A minibinder against maize solanesyl diphosphate synthase 2

A tyrosine near the end of the target chain lay where two helices of the binder came together, touched by side chains from both. The target was chloroplastic solanesyl diphosphate synthase 2 from Zea mays, and the binder was a 93-residue minibinder. All structures and binding outcomes here were computed, not measured in the lab.

Target sequence: MYAYGRNLGLSFQVVDDMLDFTQSAEQLGKPAASDLAKGNLTAPVIFALQSEPELREIIDSEFSDTDSLAAAIELVHRSGGIRRAHELAREKGDLAIQNLQCLPRSDFRSALEKMVEYNLEGIE

Starting binder: SKEKRRELRRKLFKIFLKIQLLLEMGESGEFDSDEAFEELEEALKEAERILDGGPDKDDKLKELVKLMKKAVKDGDEEAAQDALAAFVNRVLQ

Here is the predicted structure of the unmutated complex.
């Protein structure tokens, strides 16, 4: 059971990170890419850093230029970082379902399975 | 609106994930019980605030939160699991 909560929690956090990049401020109630603007490294950015060395420089400069945040967002999209984050969220969701196989069938187990499905609906 | 309802559901989902994790840690004995109780109480208070401020006044959801609080306080694992399952199913319908 503890592994389920940890795996689903990781999946949920990755989904939340992805939505920060992909949804408008009206949908989230906050500015797009707000975690990146604060210097918080989230899954899409971490994946992008593997293939976009220019992104490291922008982050280290703390977005000193007016267009630095927009350039960083474009680099994250171009790198495939969002797609790789989606794959990670799916992987952790699948592990969470696997963690439930030790439980007898019940309304409780079914509810935990539905939580995984609900989490992933936001990115599919 | 559909998007405001979706945002509300995500907030409730995050809170229930935290509640489930804290219950799992408390059952395993990996967590100080006083700290676990405080974190659970805060999570349940947040769920109540969201339900009070939501567009739908769903008294059943509020009742399920109260049942979960009592089950946690009493150490009644079966009641806590039942309340959680009912809550998840009602939120996601």
């Amino acid at each position: 059971m503890y592994a389920y909560g940890r795996n689903l929690g990781l999946s949920f956090q990755v989904v939340d990170d992805m939505l920060d990049f992909t949804q408008s401020a009206e949908q989230l109630g906050k500015p797009a890419a707000s975690d990146l603007a604060k210097g918080n490294l989230t899954a899409p950015v971490i994946f992008a850093l593997q293939s976009e060395p220019e992104l490291r420089e922008i982050i280290d400069s703390e977005f000193s230029d007016t267009d630095s945040l927009a350039a960083a967002i474009e680099l994250v999209h171009r790198s495939g970082g969002i797609r790789r984050a989606h794959e990670l969220a799916r992987e952790k969701g699948d592990l969470a379902i696997q963690n439930l196989q030790c439980l007898p069938r019940s309304d409780f187990r079914s509810a935990l399975e539905k939580m995984v499905e609900y989490n992933l609906e936001g990115i599919e | 609106s559909k998007e405001k309802r979706r945002e509300l559901r995500r907030k409730l989902f995050k809170i229930f994930l935290k509640i489930q994790l804290l219950l799992e840690m408390g059952e395993s004995g990996e967590f100080d019980s006083d700290e676990a109780f405080e974190e659970l109480e805060e999570a349940l208070k947040e769920a109540e605030r969201i339900l009070d401020g939501g567009p739908d006044k769903d008294d059943k959801l509020k009742e399920l939160v109260k049942l979960m609080k009592k089950a946690v306080k009493d150490g009644d694992e079966e009641a806590a699991q039942d309340a959680l399952a009912a809550f998840v199913n009602r939120v996601l319908q």

The site was mostly helical and largely hydrophobic. The binder's first helix ran from that tyrosine, target Tyr118, past target Phe12 to target Tyr2, while its fourth helix covered target Phe108, Ala111, Lys114 and Met115. Each variant was made from the best design so far and compared with it, and its swaps were kept only if predicted binding improved.

The first variant changed glutamate 3 to aspartate, arginine 10 to lysine, phenylalanine 13 to tyrosine and glutamine 81 to serine. The predicted effect on binding was negative. Binder Arg10 had formed a salt bridge with target Asp16, and binder Phe13 had nestled among target Phe12, Met115, Tyr118 and Asn119. Burying a hydroxyl there may have been costly, but the variant could not be placed reliably, and no single swap could be blamed.

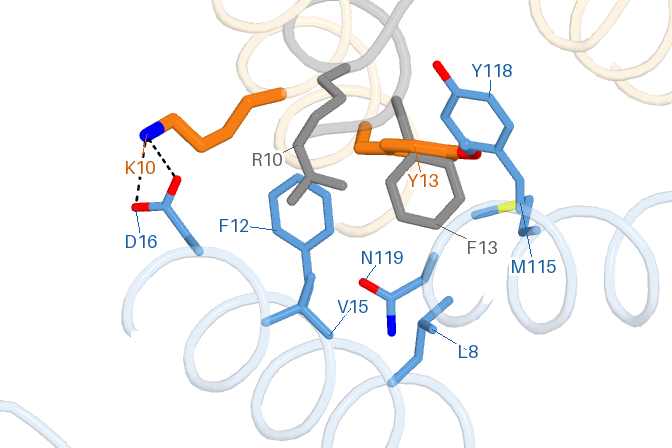
Phenylalanine 13 to tyrosine and arginine 10 to lysine, with old side chains gray, new ones orange, and target residues including Phe12, Asp16 and Tyr118 blue. Only one of the repeated predictions is pictured each time, with dashes for its possible hydrogen bonds; the description keeps to bonds found in a majority of the models.

With arginine 9 changed to lysine, the binder was expected to bind about as tightly. In the first helix, Arg9 had rested against target Tyr118, which the lysine only grazed. That contact apparently contributed little.

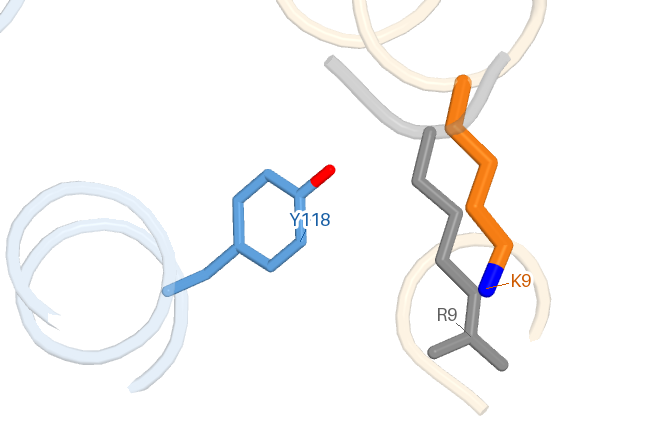
Arginine 9 to lysine beside target Tyr118.

Swapping methionine 25 to phenylalanine and glutamine 81 to phenylalanine was expected to weaken the complex. Binder Met25 had touched target Tyr2, and binder Gln81, in the fourth helix, had touched target Phe108. Rigid rings may have fitted less easily than flexible chains, though there was no dependable model to show it.

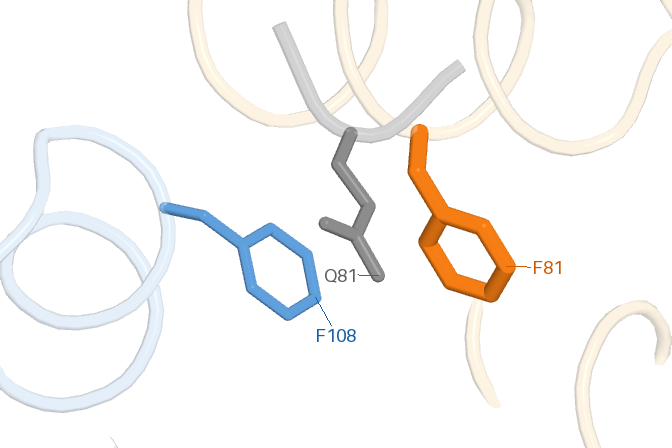
Glutamine 81 to phenylalanine beside target Phe108.

The computed effect of arginine 10 to tryptophan with methionine 25 to leucine was negative. Tryptophan could not replace the salt bridge to target Asp16, and leucine offered target Tyr2 a shorter, branched neighbor. Either might have mattered, but the binding arrangement was uncertain.

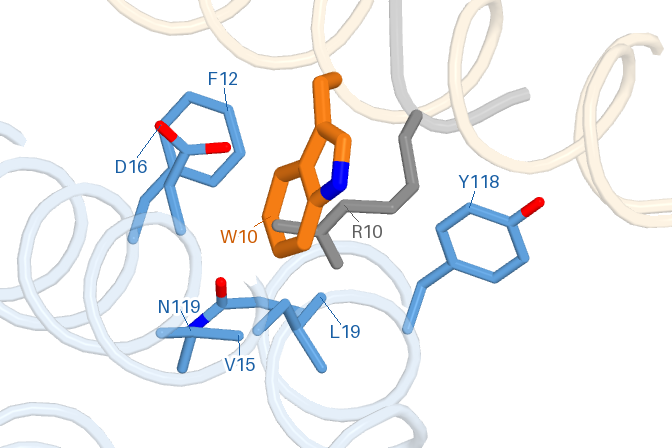
Arginine 10 to tryptophan near target Phe12, Asp16 and Leu19.

With arginine 9 changed to valine, predicted binding was about as tight as before. The binder shifted, letting the valine reach target Phe12 and Met115 as well as Tyr118. Binder Arg6 gained a salt bridge to target Asp16, while binder Phe13 left target Met115, Tyr118 and Asn119 for Gly5 and Gly9. Gains and losses seemed to cancel, and the starting design stayed.

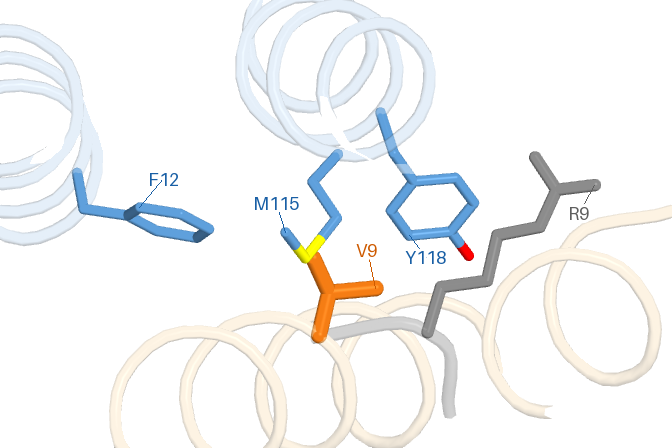
Arginine 9 to valine near target Phe12, Met115 and Tyr118, with the old binder overlaid on the new pose.

Changing phenylalanine 13 to leucine was expected to strengthen the complex. The smaller side chain, midway along the first helix, kept target Met115 and Tyr118 but gave up Phe12 and Asn119. Binder Arg10 gained a hydrogen bond to the backbone of target Phe12 and a contact with target Val15, and binder Glu3 reached target Gln27, although binder Leu17 lost target Phe12. Less bulk may have let the helix settle better. This variant became the best design so far.

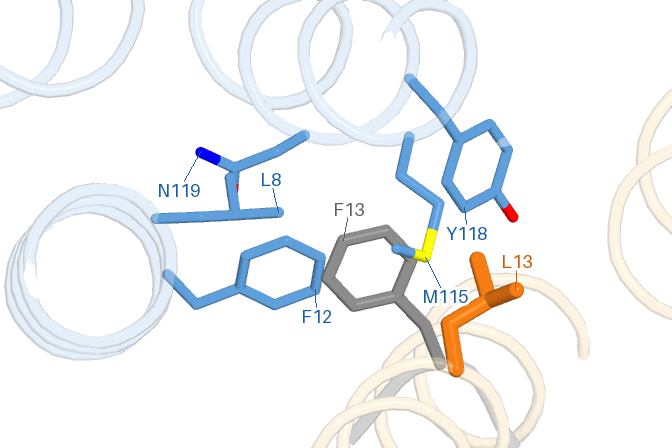
Phenylalanine 13 to leucine among target Phe12, Met115, Tyr118 and Asn119.

The next variant combined arginine 9 to phenylalanine, leucine 13 to glutamate, glutamate 24 to aspartate and valine 88 to phenylalanine. The predicted effect was strongly negative, and no credible complex emerged. Binder Leu13 and Val88 had both lain against target Met115. A charge at the first and a large ring at the second plausibly spoiled this hydrophobic patch, though neither was tested alone.

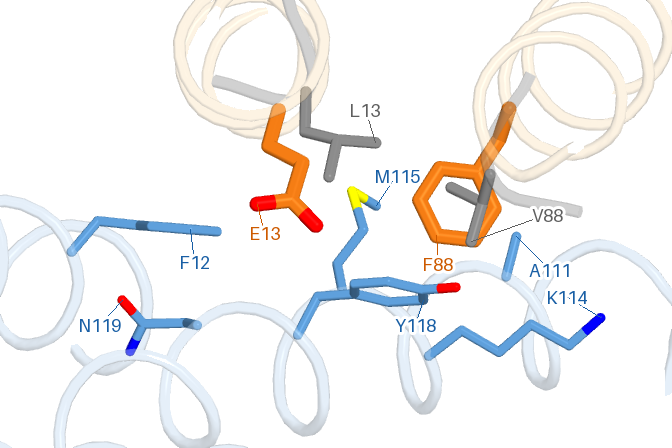
Leucine 13 to glutamate and valine 88 to phenylalanine near target Ala111, Met115 and Tyr118.

With glutamate 3 changed to phenylalanine and leucine 17 to asparagine, the binder was expected to bind more tightly. Binder Phe3 touched target Gln27, as the glutamate had. Binder Leu17 had leaned on target Tyr4 and Leu8, whereas the asparagine kept Leu8 and hydrogen-bonded to the backbone of target Gly5. Glycine leaves its backbone accessible, which may suit a short amide. Binder Ala85 also met target Asp107. Both swaps were carried forward, their separate contributions unknown.

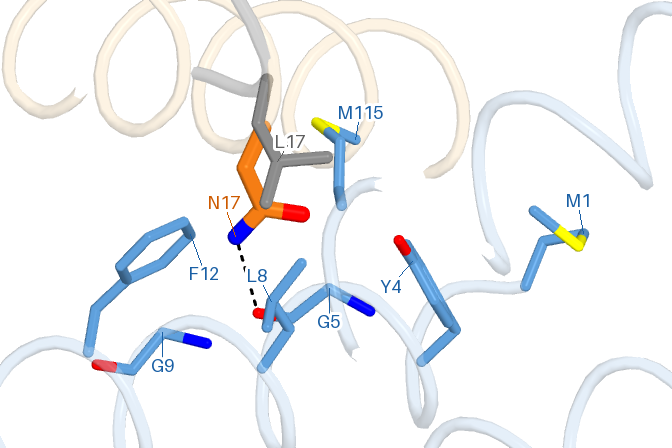
Leucine 17 to asparagine near target Tyr4, Gly5 and Leu8.

Together, arginine 6 to leucine, arginine 10 to leucine, asparagine 17 to tyrosine and methionine 25 to phenylalanine were expected to weaken the complex greatly. The swaps removed the side chains that had made polar bonds to target Gly5, Phe12, Asp16 and Asn119. Tyrosine may also have been too large beside target Gly5, but the modelled placement was too uncertain to tell.

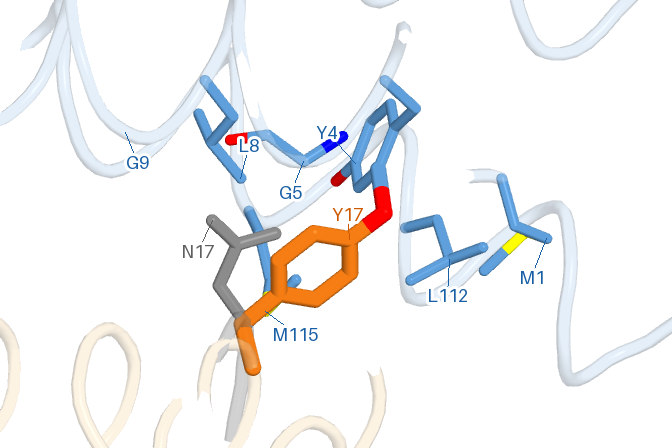
Asparagine 17 to tyrosine near target Gly5, Leu8 and Gly9.

The predicted effect of arginine 10 to histidine with leucine 92 to methionine was strongly negative. Binder His10 traded the salt bridge with target Asp16 for a hydrogen bond, and lost the hydrogen bonds to target Phe12 and Asn119 while gaining one to Tyr118. In the fourth helix, Met92 kept target Tyr118 but lost Lys114. The cost could have come from either position.

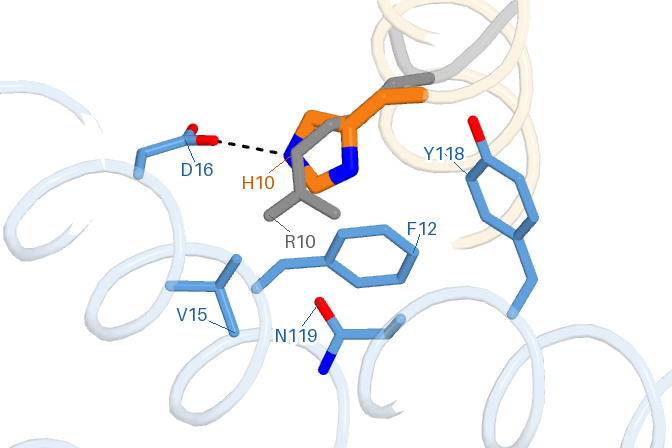
Arginine 10 to histidine near target Phe12, Asp16 and Tyr118.

With glutamine 81 changed to methionine, the binder was expected to bind much less tightly. Both side chains touched target Phe108. Nearby, binder Leu84 lost that ring, and binder Ala85 moved onto it from target Asp107. These modest rearrangements did not readily explain so large a drop.

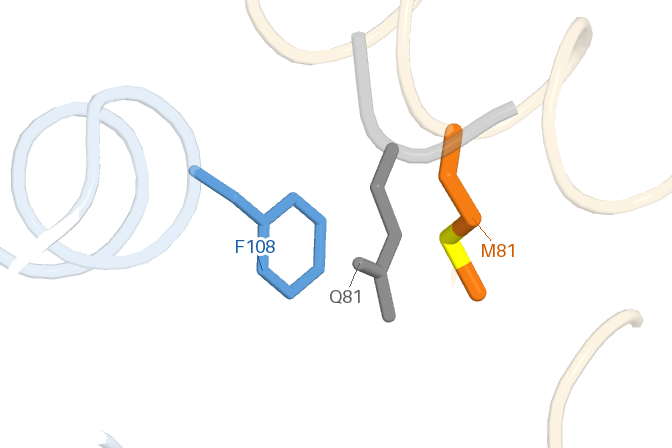
Glutamine 81 to methionine beside target Phe108.

Swapping phenylalanine 3 to tyrosine, arginine 6 to tyrosine, glutamine 20 to valine and leucine 92 to tyrosine was expected to weaken the complex. Binder Tyr3 added hydrogen bonds to target Gln23 and Gln27, and binder Val20 settled against target Tyr4 and Leu112. However, binder position 6 moved from target Tyr118 to Gly122, and binder Tyr92 lost target Lys114. The new contacts apparently did not repay what was given up.

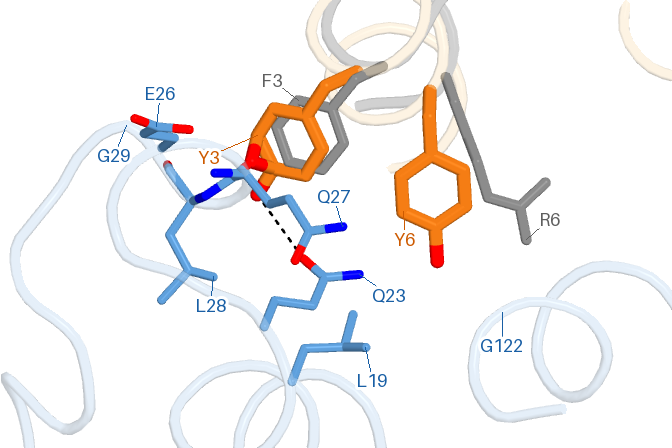
Phenylalanine 3 to tyrosine and arginine 6 to tyrosine near target Gln23, Gln27 and Gly122.

Another variant changed phenylalanine 3 to alanine, arginine 10 to methionine, leucine 21 to isoleucine and isoleucine 50 to valine. The computed effect was about neutral. Binder Met10 gave up the salt bridge and lay against target Phe12, Tyr118 and Asn119, while binder Arg6 gained hydrogen bonds to the backbone of the latter two, perhaps compensating. Binder positions 3 and 21 kept their partners, and position 50, in the second helix, had no lasting contact with the target. These swaps were not kept.

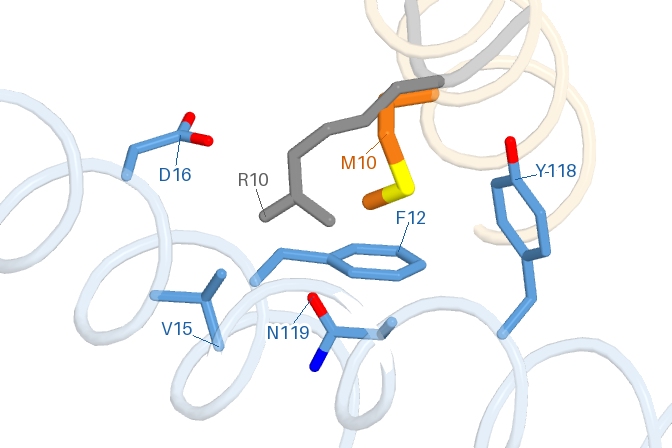
Arginine 10 to methionine near target Phe12, Asp16, Tyr118 and Asn119.

With arginine 10 changed to asparagine, leucine 13 to phenylalanine, leucine 21 to valine and leucine 84 to tyrosine, the binder was expected to bind less tightly. Binder Asn10 hydrogen-bonded to target Tyr118 but no longer reached Phe12 or Asp16, and binder Val21 lost target Tyr2. The two new rings added contacts, yet binder Asn17 lost its bond to target Gly5, possibly because the extra bulk altered how the helix sat.

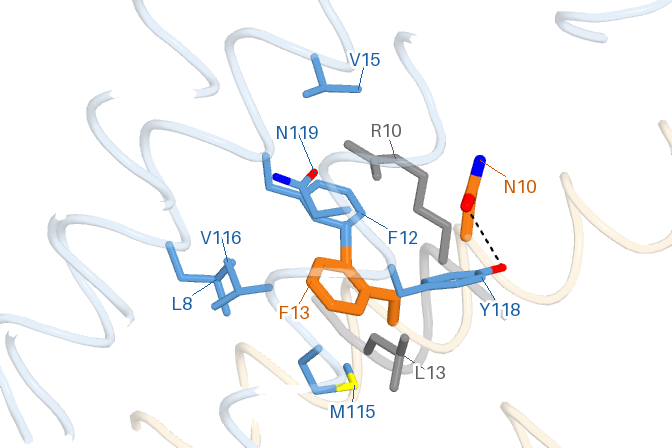
Arginine 10 to asparagine and leucine 13 to phenylalanine near target Phe12, Met115 and Tyr118.

Changing phenylalanine 3 to histidine, asparagine 17 to glutamate, valine 88 to phenylalanine and leucine 92 to isoleucine was expected to weaken the complex severely. No trustworthy structure resulted, but chemistry suggested two causes. A charged glutamate could not donate a hydrogen bond to target Gly5 as asparagine could, and a ring at binder position 88 might have crowded target Ala111 and Met115.

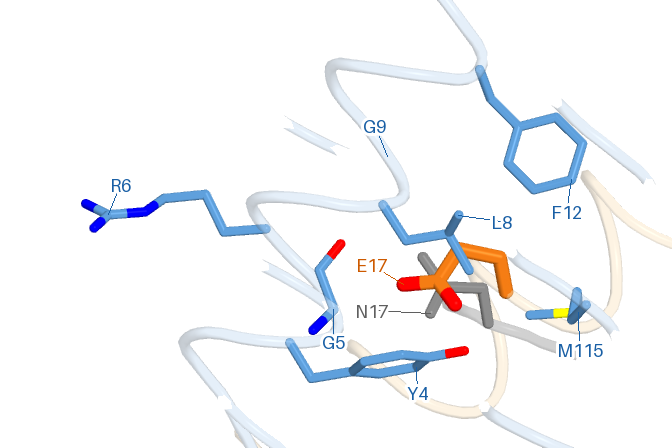
Asparagine 17 to glutamate near target Gly5, Leu8 and Phe12.

The next variant combined arginine 10 to methionine, phenylalanine 16 to isoleucine, glycine 54 to alanine and glutamine 81 to methionine. The predicted effect was positive, and all four were carried forward. Binder Met10 again lay against target Phe12, Tyr118 and Asn119, and the backbone bonds made by binder Arg6 reappeared. Binder Ile16 reached target Met115, whereas the phenylalanine had lacked a consistent partner, and binder Asn17 gained target Phe12. Binder Ala54 sat in a loop off the interface, and binder Met81 stayed on target Phe108. Since Met10 had appeared in a neutral variant and Met81 alone had fared very badly, Ile16 was a plausible contributor, but no variant isolated it.

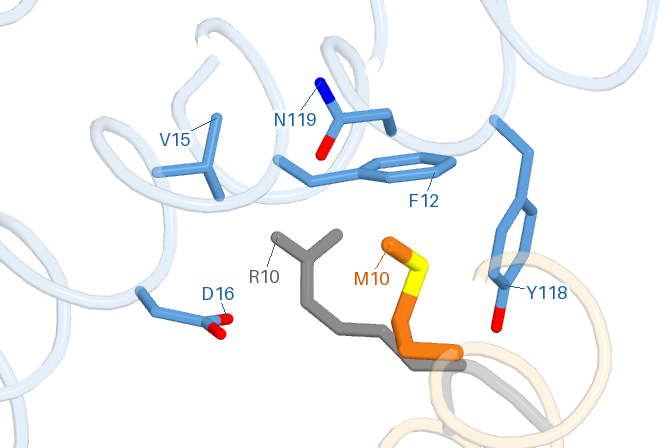
Arginine 10 to methionine among target Phe12, Val15, Asp16, Tyr118 and Asn119.

With phenylalanine 3 changed to histidine, arginine 6 to methionine, isoleucine 16 to tryptophan and valine 88 to histidine, the binder was expected to bind far less tightly. Methionine could not reproduce the arginine's hydrogen bonds to target Tyr118 and Asn119, and two larger side chains may have crowded target Met115. The binder's position was unresolved, so these remained inferences.

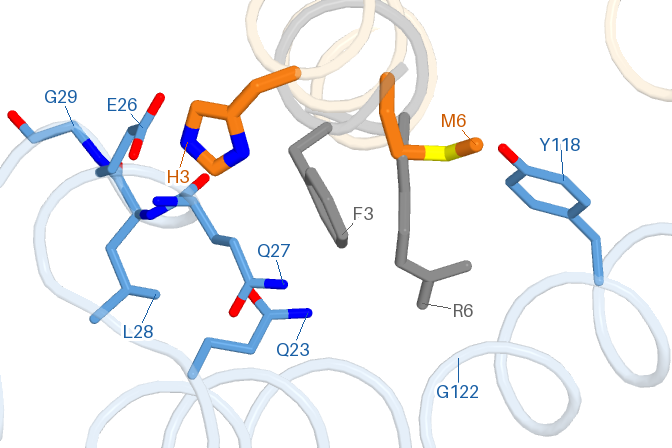
Arginine 6 to methionine and phenylalanine 3 to histidine near target Gln27, Tyr118 and Gly122, with the variant overlaid on the earlier design's pose.

The best design overall carried Phe3, Met10, Leu13, Ile16, Asn17, Ala54 and Met81 in place of the starting residues. Its interface was modelled with confidence, and its predicted binding was far better than at the start.

Final binder: SKFKRRELRMKLLKIINKIQLLLEMGESGEFDSDEAFEELEEALKEAERILDGAPDKDDKLKELVKLMKKAVKDGDEEAAMDALAAFVNRVLQ

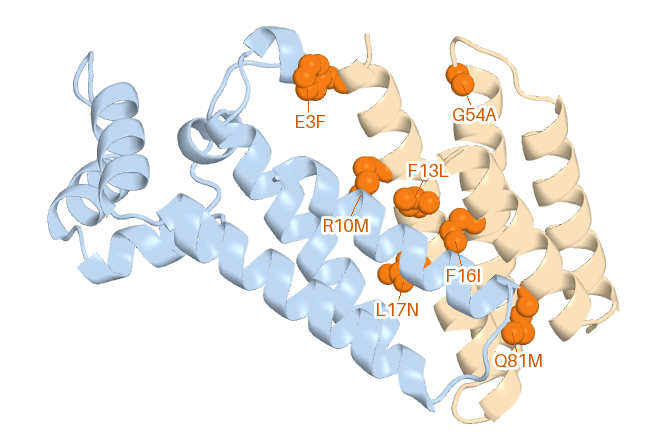
The whole final complex, with the target pale blue, the binder pale orange and the side chains that differ from the start as orange spheres.

Taken together, the predictions favored medium-sized hydrophobic side chains around target Met115 and Tyr118, supplied by binder Leu13, Ile16, Val88 and Leu92. Leucine over phenylalanine at position 13 was the only gain traced to a single swap. Around this core they favored hydrogen bonds to the target's backbone, from binder Asn17 to target Gly5 and from binder Arg6 to target Tyr118 and Asn119. Binder position 10 did best with a long, flexible chain against target Phe12, either arginine or methionine, so its salt bridge was dispensable. Binder Leu21 and Met25 covered target Tyr2, while position 9 tolerated both lysine and valine.

The predictions argued against acids at binder positions 13 and 17 and rings at positions 10, 17, 25 and 88, although all of these came with other swaps. Methionine at binder position 81, beside target Phe108, was disfavored alone and accepted only in combination. Overall, the target's modelled preference was for a compact hydrophobic center flanked by well-placed hydrogen bond donors.